# Reading a Nanobody Interface, One Substitution at a Time

The target was ATPase P from *Spiroplasma*, a member of a family of membrane pumps that use ATP to move ions; the sequence used here may be only one domain of it.

Target sequence: MTVVKIHVPELTCSSCAMAIEKKLTKIPEIKFQIGIVTRTVKITYDETVLNKETIFQQIKKAGYDFDEVETKQL

The binder was a nanobody, a single antibody domain that reaches its target mainly through three loops, CDR1, CDR2 and CDR3. Its residues are numbered sequentially along the chain shown, not by an antibody scheme.

Starting binder sequence: QVQLVESGGGLVQPGRSLRLSCAASGYDFSTSQMAWYRQAPGKQRELVASIAQFGVTLYADSVKGRFTISRDNGKNTVYLQMNSLKPEDTAVYYCNVYNSDYWGQGTQVTVSS

Co-folded model of the target and the binder:
Amino acid sequence: MTVVKIHVPELTCSSCAMAIEKKLTKIPEIKFQIGIVTRTVKITYDETVLNKETIFQQIKKAGYDFDEVETKQL
Amino acid sequence: QVQLVESGGGLVQPGRSLRLSCAASGYDFSTSQMAWYRQAPGKQRELVASIAQFGVTLYADSVKGRFTISRDNGKNTVYLQMNSLKPEDTAVYYCNVYNSDYWGQGTQVTVSS
């Protein structure tokens, strides 16, 4: 299991969070938490079955750029 | 000490409605994804509906248009409104923190004439 944390500069409101959430809920078997105050998305996934780039493409499809801040293997 | 306590199950006639509640405690409910599962006798437990942190929902095809999942973060509670109930909906309904081992004990829903 891997936790990746991204910073999303334009994540400023609940509708922004919901747009990202709509894309992420379509990916099976991930967990995510969205922090509007910190403008962060924290994603937990199994790196043996899913790669980080698949997750990142869904966030880009929601219309948001982001920077990877931290990646941590559990 | 995560606790999930389901309520609202019962015996009802086809076409009627029930509302299930799941009271949650012992974790940060407001940032969690929550789900309702059900298990009929002799069948595997199946996802009925889920609701994410900011309210995005998913539904099993068999319940779309009839069931509505909702949450109240002020009460740490997730609901399942079940309308137009069918005999096929007969099952034990479980509340779950999505993609976790945290489960409620379940509440029985029985739909029969």

The site combined a helix of the target, carrying A17, M18, E21, K22 and T25, with a nearby strand, carrying K31, F32, Q33 and I34. It was therefore mixed: greasy side chains sat beside charged and polar ones.

In the starting model, CDR2 lay at the center. The binder's F54 packed against the target's A17, E21, I34 and I36, while V56 packed against M18, E21, K22 and T25. The backbone of Q53, F54, G55 and V56 hydrogen-bonded to E21, and the side chain of Q53 reached the backbone of I34. A52 also packed on E21. At the edges, Q33 in CDR1 rested on F32, and N99 in CDR3 met K31.

Every structure and every change in binding described here was computed by a model judging predicted interfaces, and none was measured. Each variant was compared with the incumbent, the best design up to that point.

## 1. V56K and Y98E

This variant carried two substitutions, V56K in CDR2 and Y98E in CDR3. It was predicted to bind far more weakly than the starting design, which remained the incumbent. V56 had packed along the target's helix and hydrogen-bonded to E21 through its backbone, whereas Y98 had only grazed E29, I30 and K31. The model found no reliable placement for the variant, so its new contacts could not be read. One plausible factor is that lysine put a charge where a nonpolar side chain had lain against M18, but the two changes were not separated.

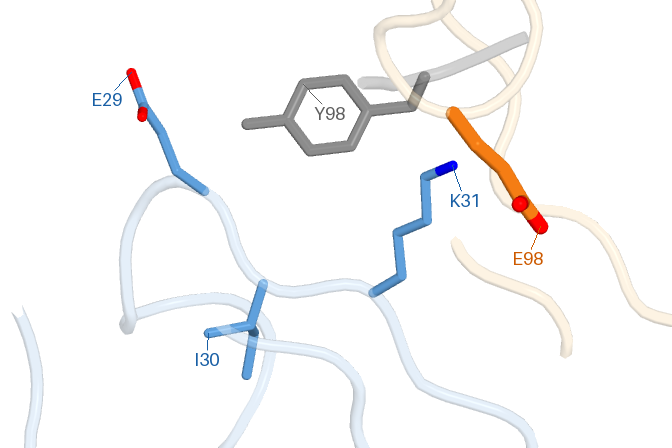
Close-up of Y98E laid onto the earlier design's pose, with the old side chain in gray, the new one in orange and the target's E29, I30 and K31 in blue. Only one of the repeated predictions is pictured each time, with dashes for its possible hydrogen bonds; the text goes by what most predictions agree on, which may be fewer bonds.

## 2. T31L and A52G

T31L in CDR1 was paired with A52G in CDR2. Together they were predicted to strengthen binding, and the variant became the incumbent. Position 31 touched the target's F32 and Q33 only lightly, both before and after. At position 52, losing alanine's methyl group reduced packing on E21 to a light touch. Gains appeared nearby instead: the binder's Q53 now packed on the target's Q33, and F54 added M18. Glycine's small size may have let CDR2 settle differently, but neither substitution can claim the credit alone.

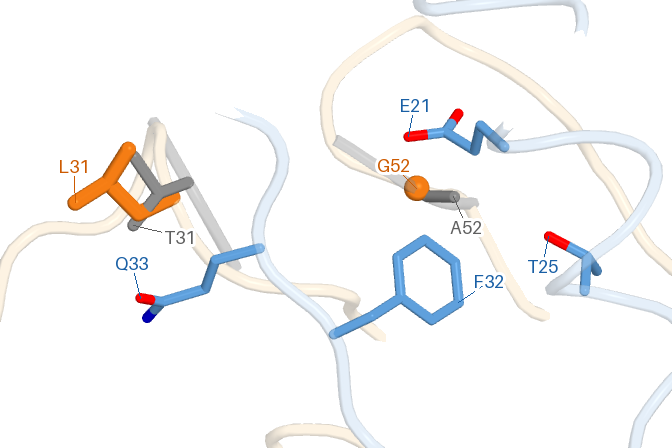
Close-up of T31L and A52G beside the target's E21, T25, F32 and Q33.

## 3. G52A

This single substitution, G52A, restored alanine in CDR2 while keeping L31. It was predicted to impair binding, so the incumbent kept G52. Alanine regained its packing on E21, but Q53 lost its contact with the target's Q33 and F54 lost M18. In this background, the extra methyl group seems to have cost more around it than it gained directly. That is an inference from the altered contacts.

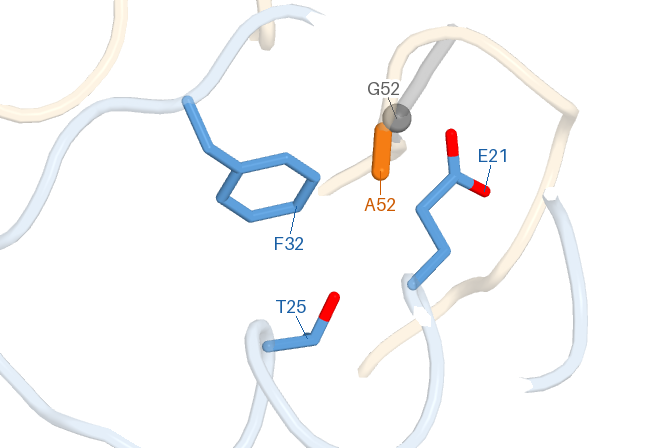
Close-up of G52A beside the target's E21, T25 and F32.

## 4. L31F and F54L

Here L31F in CDR1 was combined with F54L in CDR2. The variant ranked far worse in predicted binding, and the incumbent was unchanged. L31 had been a light contact near F32 and Q33. F54 had been much more deeply involved, packing on A17, M18, E21, I34 and I36, with a backbone hydrogen bond to E21. No dependable pose emerged for the variant. Leucine lacks phenylalanine's flat aromatic ring, which may have mattered at the nonpolar patch, though this pairing could not assign the blame.

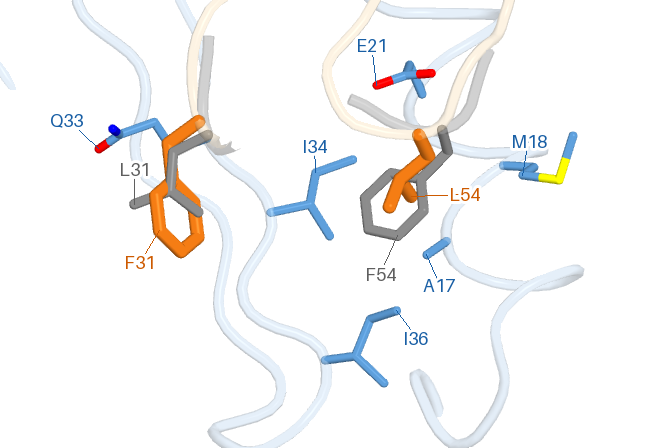
Close-up of L31F and F54L beside the target's A17, M18, E21, Q33, I34 and I36.

## 5. F54Y and G55Y

Two neighboring CDR2 residues became tyrosine, through F54Y and G55Y. The pair was predicted to be essentially neutral, so the incumbent stayed in place. Y54 kept all of F54's packing and its backbone hydrogen bond to E21, and its side chain added a hydrogen bond to the backbone of I34. Y55 kept the backbone hydrogen bond that G55 had made to E21. Against this, Q53 no longer packed on the target's Q33. Tyrosine preserves an aromatic ring, which probably explains why the packing at position 54 survived.

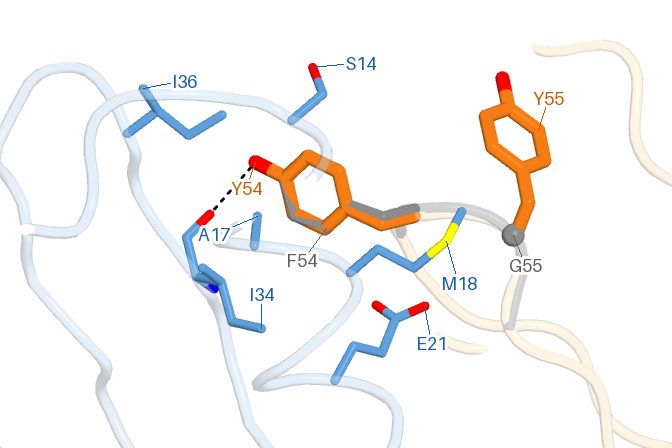
Close-up of F54Y and G55Y beside the target's S14, A17, M18, E21, I34 and I36.

## 6. Q33R and N99Y

Q33R in CDR1 was joined by N99Y in CDR3. This variant was predicted to bind more tightly and became the new incumbent. The binder's Q33 had packed on F32 and hydrogen-bonded to its backbone; R33 turned to T25 instead, packing and hydrogen-bonding there. N99 had packed on E29 and bonded to the backbone of I30. Y99 spread over M1, E29, I30 and K31, and its side chain hydrogen-bonded to the backbone of E29, as did that of neighboring Y98. Tyrosine's larger aromatic surface may have helped, but the benefit belongs to the pair.

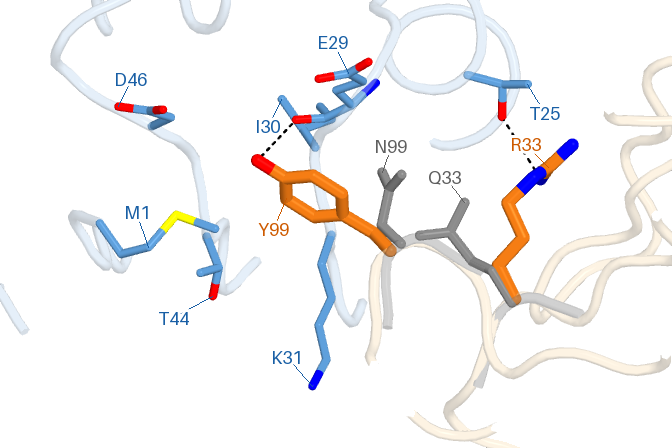
Close-up of Q33R and N99Y beside the target's M1, T25, E29, I30, K31, T44 and D46.

## 7. L31W and L58I

L31W enlarged a CDR1 side chain, while L58I exchanged one nonpolar residue for another at the end of CDR2. Overall, the variant was predicted to be neutral, and the incumbent was retained. L31 had packed on the target's Q33; W31 covered Q33, I34 and G35. I58 packed on T25 just as L58 had. Meanwhile, Y98 lost its hydrogen bond to the backbone of E29. The wider contact from tryptophan may have been offset by that loss, although the contacts cannot prove such a balance.

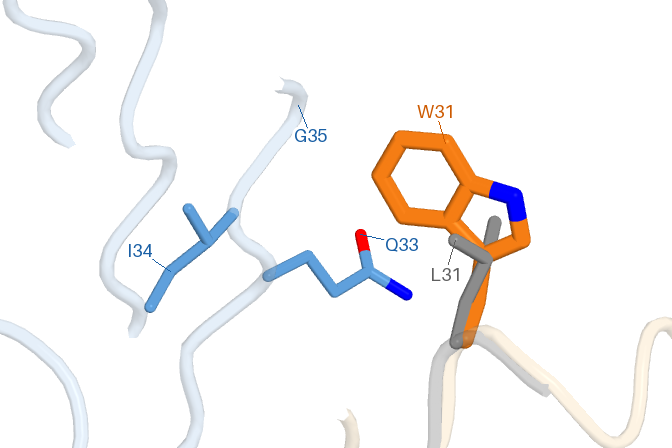
Close-up of L31W beside the target's Q33, I34 and G35.

## 8. L31T

L31T returned this CDR1 position to its original threonine, leaving the rest of the incumbent intact. Predicted binding was about the same, and L31 was kept. Leucine's packing on the target's Q33 shrank to a light touch on F32 and Q33, and Q53 also lost its packing on Q33. Threonine is smaller and more polar than leucine, which fits the thinner contact. The neutral result suggests that this edge contact contributed little in this background.

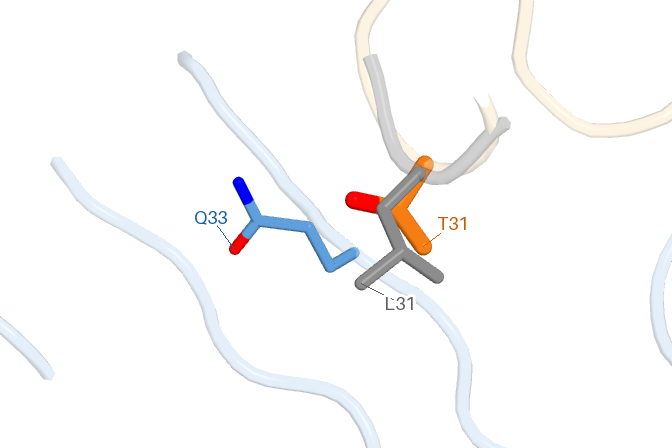
Close-up of L31T beside the target's Q33.

## 9. Y98R

In CDR3, Y98R replaced an aromatic side chain with a long, positively charged one. The substitution was predicted to weaken binding, so the incumbent kept Y98. Tyrosine's side chain had hydrogen-bonded to the backbone of E29, while R98 held no lasting contact with the target. Other contacts also went: R33 with T25, Q53 with I34, and Y99 with M1. Having a positive charge near the acidic E29 evidently did not make up for the lost tyrosine in this model.

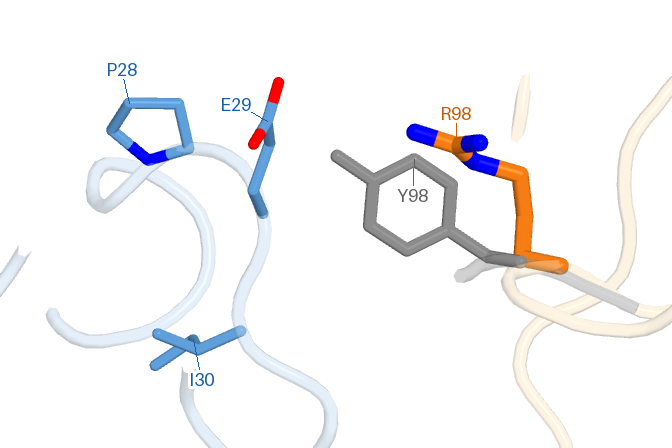
Close-up of Y98R beside the target's P28, E29 and I30.

## 10. G52P and V56P

Two prolines entered CDR2 through G52P and V56P. The variant was predicted to be strongly deleterious, and the incumbent stood. G52 had touched E21 only lightly, but V56 had packed on E21, K22 and T25 and formed a backbone hydrogen bond to E21. The model could not place the variant with confidence. Proline stiffens the chain and limits backbone hydrogen bonding, a likely problem in a loop that relied on such bonds. Which of the two prolines did more harm remained unknown.

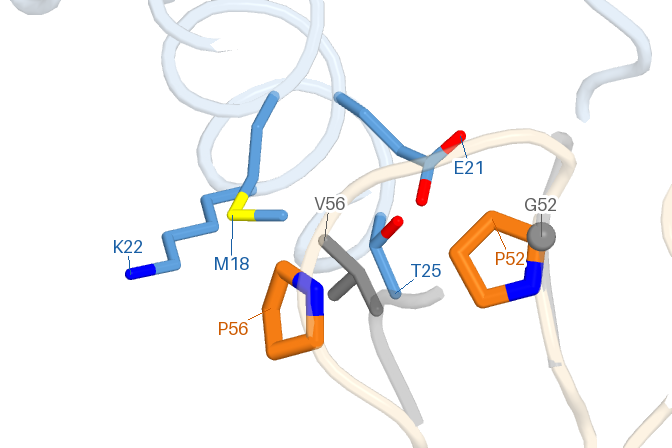
Close-up of G52P and V56P laid onto the earlier design's pose, beside the target's M18, E21, K22 and T25.

## 11. V56S

V56S tested a small, polar side chain at the CDR2 position facing the helix. Binding was predicted to be far weaker, and V56 stayed in the incumbent. S56 kept the backbone hydrogen bond to E21 and even added one from its side chain. It still packed on E21 and K22, but lost T25. Elsewhere, Q53 no longer packed on I34, nor L58 on T25. The likely lesson is that an added polar contact did not replace valine's nonpolar bulk.

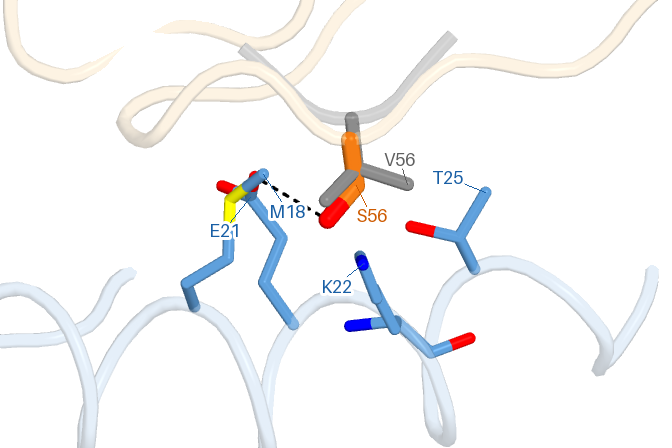
Close-up of V56S beside the target's M18, E21, K22 and T25.

## 12. F54L

F54L was now tried alone, in the background containing R33 and Y99. It was predicted to weaken binding greatly, leaving the incumbent unchanged. L54 still packed on A17, M18 and E21 and kept its backbone hydrogen bond to E21, but no longer packed on I34 and I36. Q53 also lost the target's Q33, and L58 lost T25. Leucine is greasy but not aromatic, so the missing ring probably accounts for the reduced reach. Here the loss can be traced to position 54 itself.

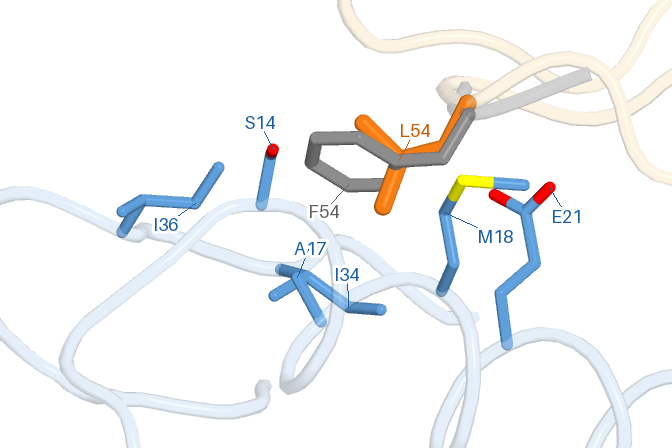
Close-up of F54L beside the target's S14, A17, M18, E21, I34 and I36.

## 13. G52Y

G52Y placed a large aromatic side chain where CDR2 had none. This variant ranked far worse in predicted binding, and the incumbent retained glycine. G52 had made only light contact with E21, so little direct packing was at stake. Even so, the model offered no trustworthy pose for Y52. Tyrosine's bulk may simply not have fitted so close to the helix, though without a reliable pose that remains a guess.

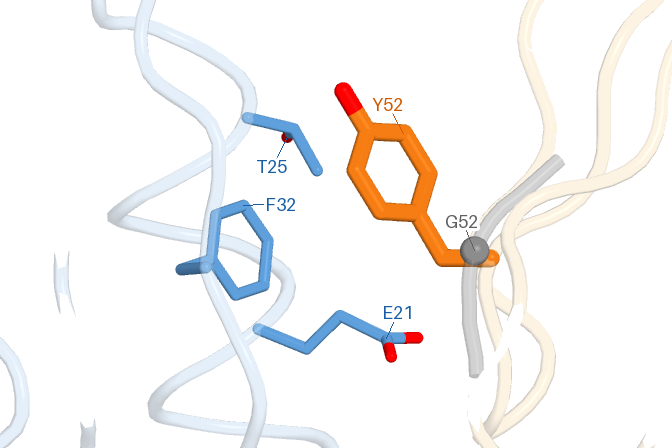
Close-up of G52Y beside the target's E21, T25 and F32.

## 14. Y98I

Y98I put a nonpolar, nonaromatic residue in CDR3. It was predicted to impair binding severely, and Y98 remained in the incumbent. The tyrosine side chain's hydrogen bond to the backbone of E29 disappeared, and I98 found no stable contact with the target. Y99 also lost its packing on M1. Isoleucine's side chain cannot hydrogen-bond, a plausible reason why it failed to stand in for tyrosine.

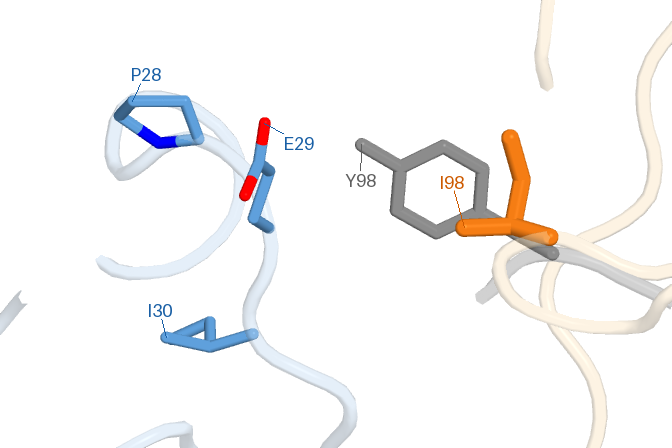
Close-up of Y98I beside the target's P28, E29 and I30.

## 15. G52A

G52A was tried again, this time with R33 and Y99 in place. The substitution was predicted to improve binding, and the variant became the incumbent. A52 packed on E21, where G52 had only brushed it. F54 gained S14 but lost M18, which V56 picked up. There were also losses: R33's hydrogen bond to T25 and Q53's packing on the target's Q33. Alanine's small nonpolar side chain may have suited the rearranged loop, but the contacts do not settle why the same change fared differently in the earlier background.

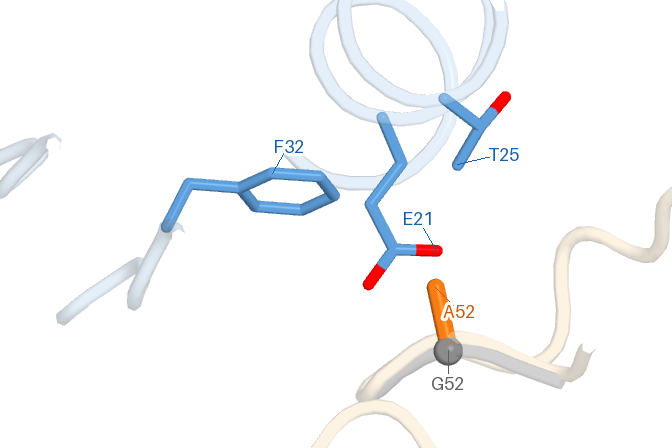
Close-up of G52A beside the target's E21, T25 and F32.

## 16. F54Y and Y98M

F54Y in CDR2 was combined with Y98M in CDR3. The variant was predicted to bind far more weakly, so the incumbent was kept. Y54 retained packing on A17, E21, I34 and I36 and added a side-chain hydrogen bond to the backbone of I34, but lost S14. Y98 had lightly touched P28, E29 and I30; M98 held no steady contact, and Y99 lost M1. Methionine has no aromatic ring, which may have hurt CDR3, yet the pair leaves each substitution's share uncertain.

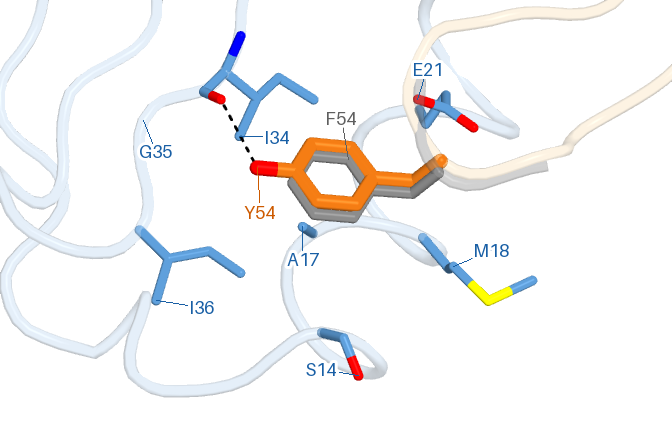
Close-up of F54Y beside the target's S14, A17, M18, E21, I34, G35 and I36.

## 17. L58R and Y99F

L58R introduced a positive charge in CDR2, while Y99F removed tyrosine's hydroxyl group in CDR3. Together they were predicted to be neutral, and the incumbent did not change. L58 had barely met T25; R58 hydrogen-bonded to T25 and to the backbone of K22. F99 kept Y99's packing on M1, E29, I30 and K31 but lost the hydrogen bond to the backbone of E29. Polar contacts gained at one site may have balanced the one lost at the other, though the pair cannot show this.

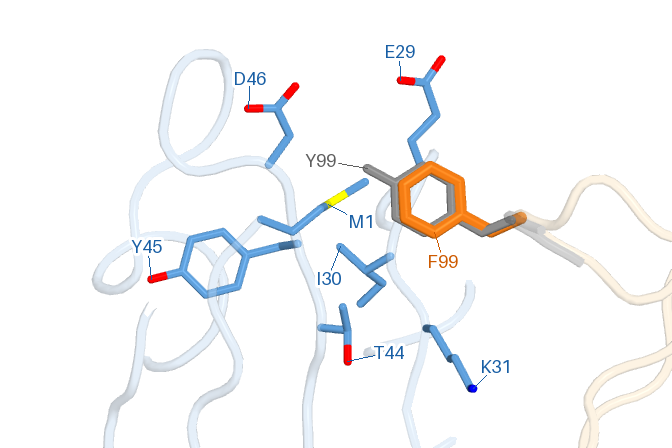
Close-up of Y99F beside the target's M1, E29, I30, K31, T44, Y45 and D46.

## 18. Q53Y

Q53Y replaced a polar CDR2 side chain with a larger aromatic one. It was predicted to be severely deleterious, and Q53 was retained. Glutamine had served in two ways: its backbone hydrogen-bonded to E21, and its side chain to the backbone of I34. The variant had no pose firm enough to show what became of either bond. Tyrosine is bulkier and lacks glutamine's amide, so either difference could have disturbed this close contact.

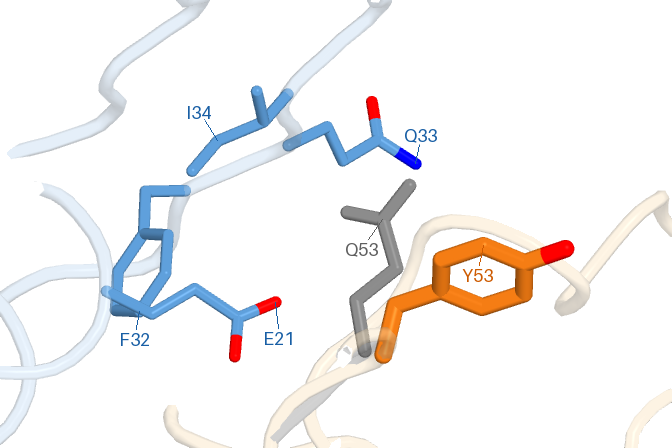
Close-up of Q53Y beside the target's E21, F32, Q33 and I34.

## 19. Q53R and G55R

Two arginines were added to CDR2 through Q53R and G55R. The variant was predicted to bind far more weakly, and the incumbent held. Q53 had linked E21 and the backbone of I34, while G55 had sat lightly against E21. Again, no convincing placement was found. Arginine's positive charge might have been expected to suit the acidic E21, so charge attraction alone was evidently not enough. The separate effects of the two arginines were not resolved.

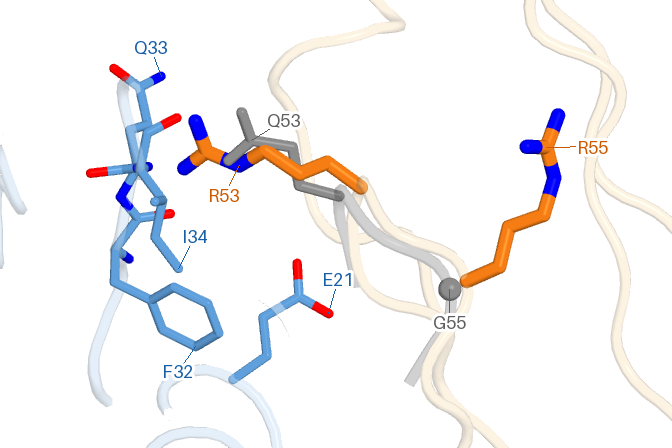
Close-up of Q53R and G55R laid onto the earlier design's pose, beside the target's E21, F32, Q33 and I34.

## The best design and what this target wanted

The best design overall was the variant from the fifteenth trial, predicted to bind far more tightly than the start. It differed from the starting binder by T31L, Q33R and N99Y, with position 52 back at alanine.

Final binder sequence: QVQLVESGGGLVQPGRSLRLSCAASGYDFSLSRMAWYRQAPGKQRELVASIAQFGVTLYADSVKGRFTISRDNGKNTVYLQMNSLKPEDTAVYYCNVYYSDYWGQGTQVTVSS

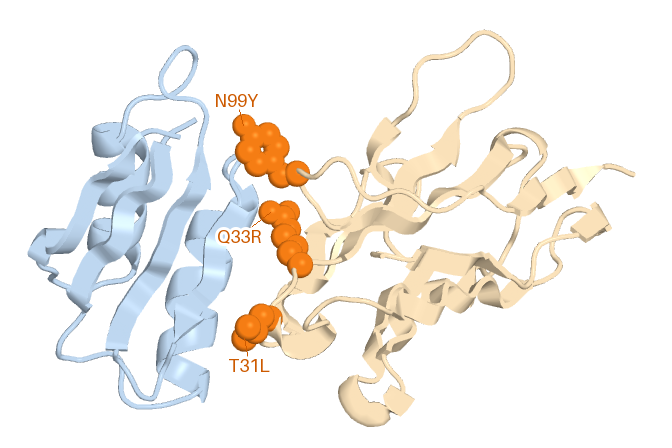
The whole final complex, with the target in pale blue, the binder in pale orange and the side chains that differ from the start shown as orange spheres.

The predictions favored a CDR2 loop held close to E21 and the neighboring strand. Position 54 called for an aromatic side chain: leucine was costly even alone, while tyrosine was tolerated in one pairing. Position 56 favored valine; serine failed alone, and lysine and proline failed in pairs. At position 53, glutamine was favored over tyrosine, and arginine fared badly in a pair. Position 52 needed a small residue, with the choice between glycine and alanine depending on the background.

In CDR3, the predictions favored tyrosine at 98, since arginine and isoleucine each weakened predicted binding. A broad aromatic residue at 99 looked useful, and arginine at 33 came with it, but their gains were never separated. Positions 31 and 58 appeared more forgiving, and 55 remained unclear because it was changed only in pairs.

The predictions therefore advised against bulk at 52, loss of the ring at 54 and polar replacements at 56. They also showed that a substitution should be judged in its current background: G52A was unfavorable in one and favorable in another.